# Interface mutations in a minibinder against a GTP-binding protein

The target is a GTP-binding protein, possibly a single domain of it: MKVIIAGSRDLKFSQLSKMFNLVNKDHNILKNTTEIVSGNARGADRFGELLAEENEIKLTIFKPDWDQYGKSAGYIRNAEMGKYADMGVILWDGISKGSLHMYNYLVRNEIPVILVTIKEDSTKTNIDVDSTYL

The starting design is a 78-residue minibinder: QPSEALRRAARGYFERIREDGMTLMEALEELSLTLEAEVRAASGDDSPEDRDAAQVYIYEQMFMAVRIIRRLQREAAQ

Predicted structure:
């Protein structure tokens, strides 16, 4: 499968690793992945690119065209990714609008998606996993 | 260009992966925590710009570590 790895820009590797490991254990993401699709943003997108390097999986990058589309470039890139990929894994801080847009695009277009949401405070980490069309 | 410290860490992880059954993901998890601690100790400022720079640095180090480890694995397999 061609799998989007995307999500929030401000999550650390330690958070992203925990979130992804839960999903990968339950869904065998890496075992079933032939190609990782990245939006080339910070955080979750870079984590997905590192997964591809680590696992020697084909990587396809969709860069936003800021020069042509300005503020809309991220959303246009997300739509292109959704048309290309077979499913998505969205690693979300519960806040990022860009991550939510990617998730909503996949849901609206009946593309399989796993939404992983992390909430951390000074004492506690909670990770919620919500799969759709799987 | 990777530092001597990063090259030494990557070689240590390569040997633990080969000899002790450590996975590359486990090595990256350890390395990320070490890098996060180093950045926190070096920076007293928690501005958005400093957090962004720290994240870029950490991922650059981790990419270099993966490439070093994979090169060592290929060399050992010859």
């Amino acid at each position: 499968m061609k799998v989007i790895i995307a999500g929030s820009r401000d999550l650390k590797f330690s958070q992203l690793s925990k979130m992804f490991n839960l999903v990968n254990k339950d869904h065998n993401i890496l075992k079933n992945t032939t190609e990782i699709v990245s939006g080339n943003a910070r955080g979750a997108d870079r984590f997905g690119e590192l997964l591809a390097e680590e696992n020697e999986i084909k990587l396809t990058i969709f860069k936003p065209d800021w020069d042509q589309y300005g503020k809309s470039a991220g959303y246009i890139r997300n739509a292109e990714m959704g048309k290309y990929a077979d499913m998505g894994v969205i690693l979300w801080d519960g806040i990022s609008k860009g991550s939510l847009h990617m998730y909503n695009y996949l849901v609206r277009n009946e593309i399989p998606v796993i939404l992983v949401t992390i909430k951390e405070d000074s004492t506690k980490t909670n990770i919620d996993v919500d799969s759709t069309y799987l | 260009q990777p530092s001597e410290a990063l090259r030494r860490a990557a070689r240590g992880y390569f040997e633990r992966i080969r000899e002790d059954g450590m996975t590359l993901m486990e090595a990256l998890e350890e390395l990320s925590l070490t890098l996060e601690a180093e950045v926190r100790a070096a920076s007293g400022d928690d501005s958005p710009e400093d957090r962004d720079a720290a994240q870029v640095y950490i991922y650059e180090q981790m990419f270099m570590a993966v490439r070093i480890i994979r090169r060592l694995q290929r060399e050992a397999a010859q």

The site has a hydrophobic centre, formed by target F13, F47 and L50, bordered by basic residues (K12, R42, R46) and acidic ones (E49, E53, E54, E56). The binder meets it with helices 2 and 3. All structures and binding outcomes here are computational predictions, and none has been measured.

## 1. R70K

R70K is predicted to be helpful. On helix 3, arginine hydrogen-bonds to the backbone of target E54. Lysine keeps that bond, packs against E54 and adds a salt bridge to target E56, suggesting that its charge is better placed along this acidic edge. The candidate becomes the running best.

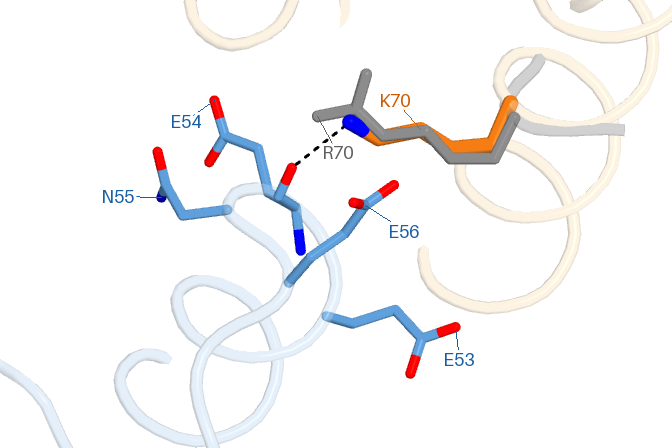
R70K beside target E54 and E56, with the old side chain gray, the new one orange and target residues blue. Each close-up shows one of several predicted models, with close polar atoms joined by dashes; the discussion ignores those that don't recur across predictions.

## 2. Y59T

Y59T is predicted to be very harmful and is not kept. The helix 3 tyrosine lies against target F13, R46 and F47, whereas threonine hydrogen-bonds to target N40 and E49. Binder M25, E29 and D52 also lose contacts. In this background, polar bonds apparently cannot replace the ring's packing.

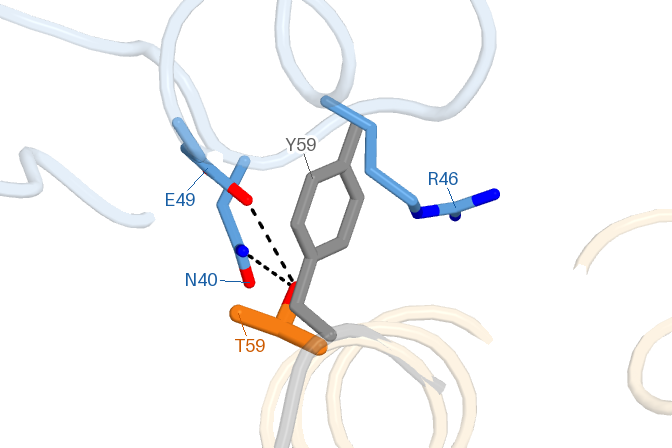
Y59T near target N40, R46 and E49, with the old binder laid onto the new pose.

## 3. E29V/D52A

Together, E29V/D52A are predicted to be helpful, and both are carried forward. On helix 2, valine trades hydrogen bonds with target S17 and N21 for packing against target F13. On helix 3, alanine gives up a salt bridge and only grazes target R42. Added hydrophobic contact may outweigh the polar losses, but neither mutation is tested alone.

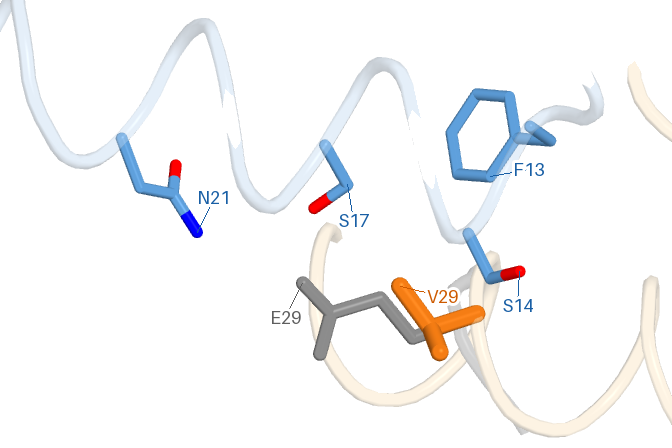
E29V beside target F13, S14, S17 and N21.

## 4. V66H

The prediction for V66H is harmful, so valine stays. Histidine preserves this helix 3 position's contacts with target L50 and E53 and adds a hydrogen bond to E53. However, binder M62 loses its packing with target L50, as does binder K70 with target E54. The polar ring may unsettle its neighbours.

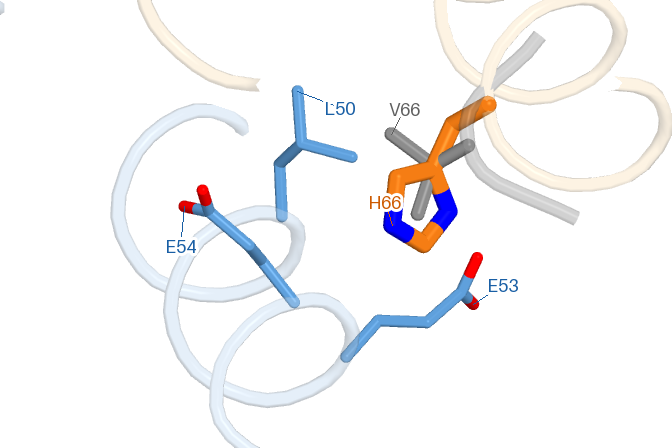
V66H beside target L50, E53 and E54.

## 5. M25I

M25I, on helix 2, is predicted to be harmful and is dropped. Methionine reaches target F13 and F47 and makes a backbone hydrogen bond to target E54, while isoleucine retains only F13. A shorter, branched side chain probably reaches less of this hydrophobic patch.

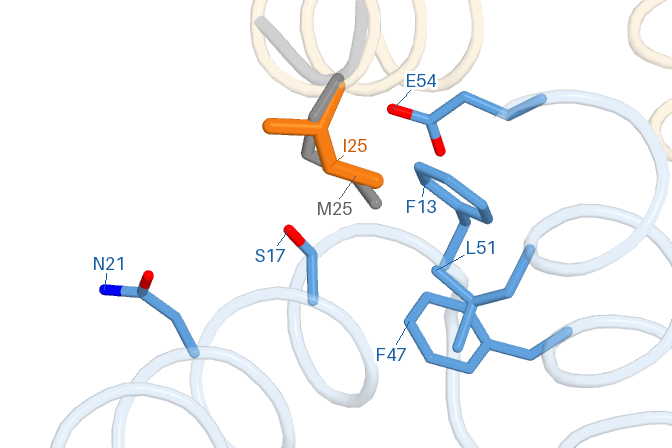
M25I near target F13, F47 and E54.

## 6. Y59R/M62Q

The pair Y59R/M62Q is predicted to be severely harmful, leaving the running best unchanged. Between them, the original helix 3 residues cover target F13, R46, F47 and L50. The candidate cannot be placed reliably on the target, so its contacts are unknown. Charged and polar groups plausibly suit the hydrophobic centre poorly, although their separate effects are unresolved.

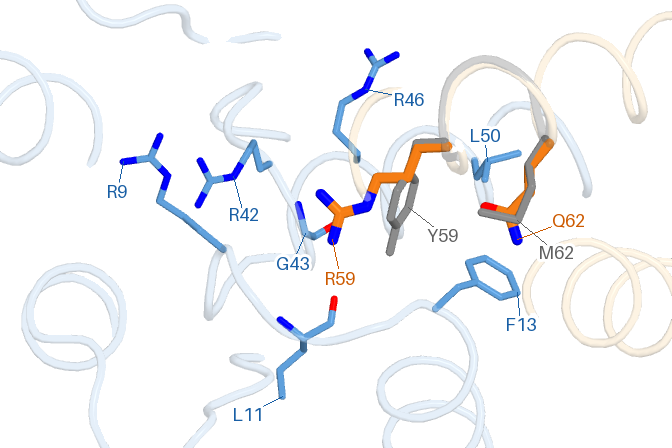
Y59R/M62Q near target F13, R46 and L50, with the variant laid onto the earlier design's pose.

## 7. M62L

M62L is predicted to be helpful and joins the running best. Both side chains rest against target F13 and L50, so the contacts alone do not explain the gain. Leucine is less flexible and may fill the same space at a lower entropic cost.

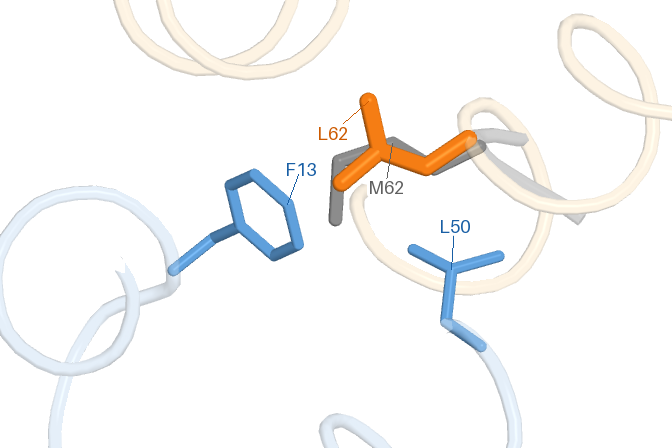
M62L beside target F13 and L50.

## 8. F63Y

With F63Y, the predicted effect is strongly harmful, and phenylalanine is retained. From helix 3 it spans target R46, E49, L50 and E53, but tyrosine keeps only E49 and L50. The added hydroxyl may be hard to accommodate, and a new bond from binder Y59 to the backbone of target F13 evidently does not compensate.

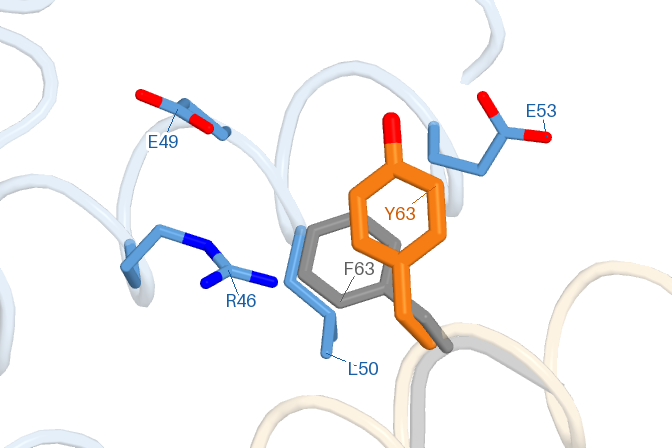
F63Y among target R46, E49, L50 and E53.

## 9. A52R

A52R is predicted to be harmless but brings no advantage, so alanine stays. Arginine makes fuller contact with target R42 while bringing like charges together. Binder Q55 gains hydrogen bonds to target R42 and the backbone of R9 and L11, whereas binder E36 and V56 lose packing. These changes may roughly cancel.

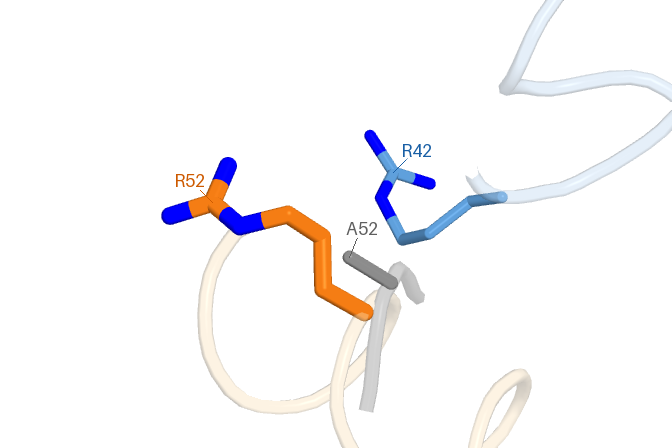
A52R beside target R42.

## 10. Y59T/V66L

Y59T/V66L is predicted to be helpful and becomes the running best. Threonine keeps only target R46 among the tyrosine's partners, while leucine extends from target L50 and E53 to E54. Binder V29 now touches target S14, and binder Q55 bonds to the backbone of target R9 and L11, although binder M25, L62 and K70 give up some contacts.

Y59T was very harmful in candidate 2, so its effect appears to depend on context. The larger leucine may compensate for the missing ring, but E29V, D52A and M62L have also entered since then.

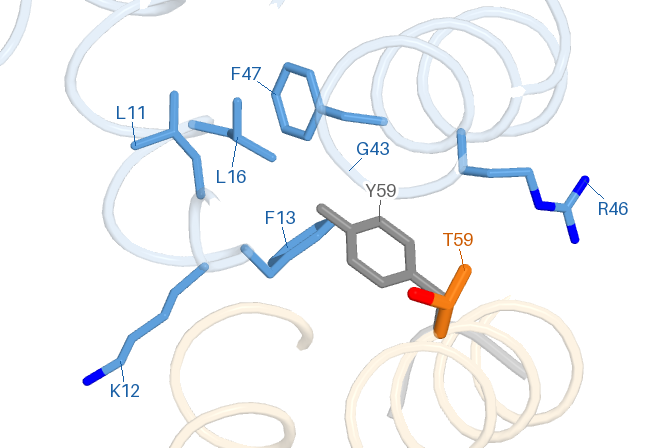
Y59T near target F13, R46 and F47.

## 11. S32W/A52D

S32W/A52D is predicted to be very harmful and is set aside. In the running best, the helix 2 serine sits against target F13 and the alanine against target R42. No dependable arrangement emerges for the candidate. Crowding by tryptophan is a plausible cause, since earlier designs accommodate aspartate at position 52, but the pair does not isolate it.

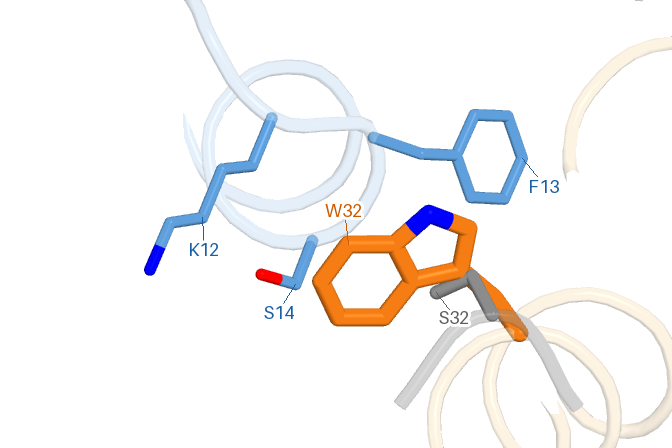
S32W beside target K12, F13 and S14.

## 12. V29Y/A52D

A harmful effect is predicted for V29Y/A52D, and neither mutation is kept. The binder adopts a different pose. Where valine touched target F13 and S14, tyrosine contacts F13, L16, G43, R46 and L50 and bonds to the backbone of L11. Residue 52 of the binder leaves target R42 for P64 and W66. The bulky ring may force this shift, though the aspartate could contribute.

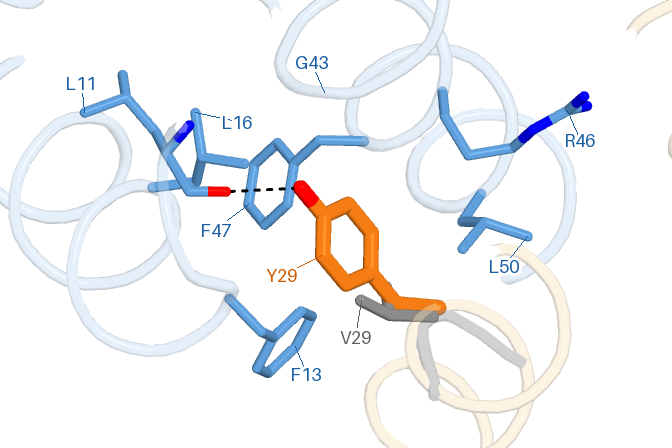
V29Y near target L11, F13, R46 and L50, with the old binder laid onto the new pose.

## 13. F63L/R67N

F63L/R67N, both on helix 3, is predicted to be highly harmful, so the running best stands. Leucine keeps target L50 but loses R46 and E49. Asparagine scarcely reaches target E53, with which arginine formed a salt bridge. Binder K70 takes up a bridge to E53 but loses its bond to the target E54 backbone. Reduced packing, lost charge or both could be responsible.

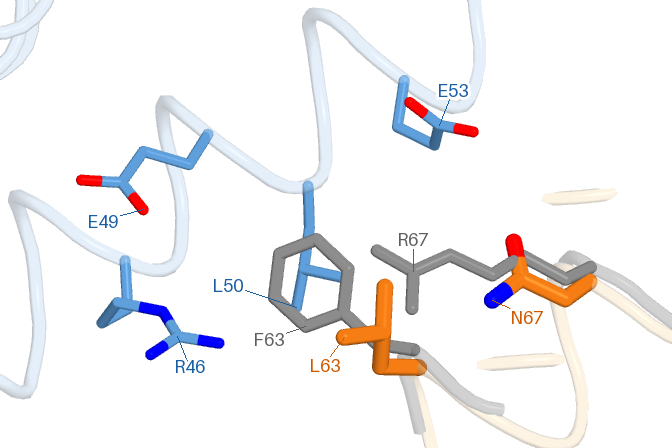
F63L/R67N beside target R46, E49, L50 and E53.

## 14. M25Q

M25Q is predicted to be very harmful and is discarded. Glutamine exchanges methionine's contact with target F13 for hydrogen bonds to target S17 and N21, and binder L28, V29 and T59 all lose packing. Taken with M25I, this suggests that the position needs both reach and hydrophobicity.

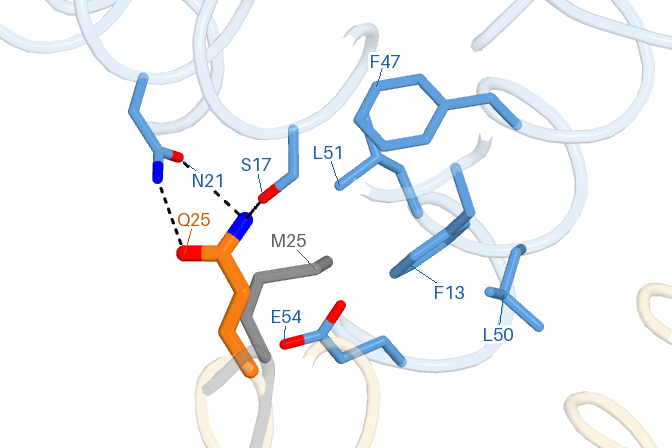
M25Q near target F13, S17 and N21.

## 15. L62F/L66V

For L62F/L66V the prediction is severely harmful, and both leucines remain. Binder L62 contacts target F13, and binder L66 covers target L50, E53 and E54, but the candidate yields no trustworthy complex for comparison. Phenylalanine may crowd the centre. Alternatively, valine may be too small alongside binder T59, a combination that also fares badly in candidate 2.

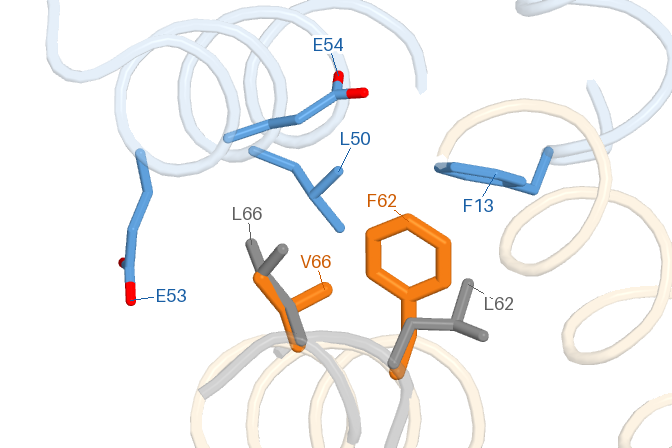
L62F/L66V near target F13, L50, E53 and E54, with the variant laid onto the earlier design's pose.

## 16. Q55H

Q55H is predicted to be harmless, with no real gain, and is not adopted. On helix 3, histidine preserves glutamine's bonds to the backbone of target R9 and L11 and its packing against target R42. It loses the hydrogen bond to R42 but touches target D10, apparently an even exchange.

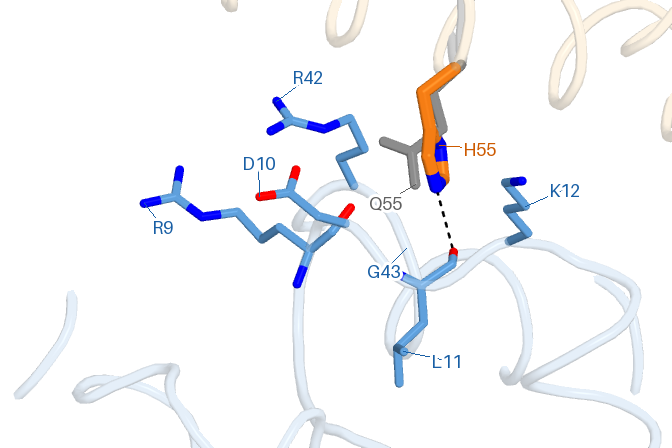
Q55H among target R9, D10, L11 and R42.

## The best design and what the target favors

Candidate 10 is the best overall and is predicted to be far better than the start. It carries E29V/D52A/Y59T/M62L/V66L/R70K: QPSEALRRAARGYFERIREDGMTLMEALVELSLTLEAEVRAASGDDSPEDRAAAQVYITEQLFMALRIIKRLQREAAQ

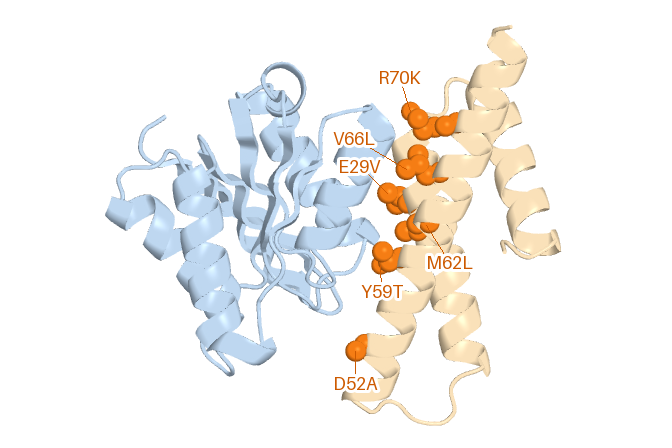
The final complex, with the target pale blue, the binder pale orange and side chains that differ from the start as orange spheres.

The predictions favor closely fitted hydrophobic cover over target F13 and L50. On binder helix 2, this means a long, unbranched methionine at 25, supported by L28, a compact valine at 29 and a small serine at 32. On helix 3, it means leucine at 62 and 66 and phenylalanine at 63. Threonine at 59 is favored only in the later background that includes L66. The preferences at 29 and 32, and for leucine at 66, rest on paired mutations.

Around this centre, the favored design sets positive binder residues, R67 and K70, against target E53 and E56. Binder position 55 accepts glutamine or histidine for bonding to the target's loop backbone, and position 52 tolerates alanine or arginine.

The predictions disfavor polar replacements at binder positions 25 and 66, a hydroxyl on the ring at 63 and, less certainly, large aromatics at 29, 32 and 62. New hydrogen bonds generally fail to repay lost packing at the centre of this site.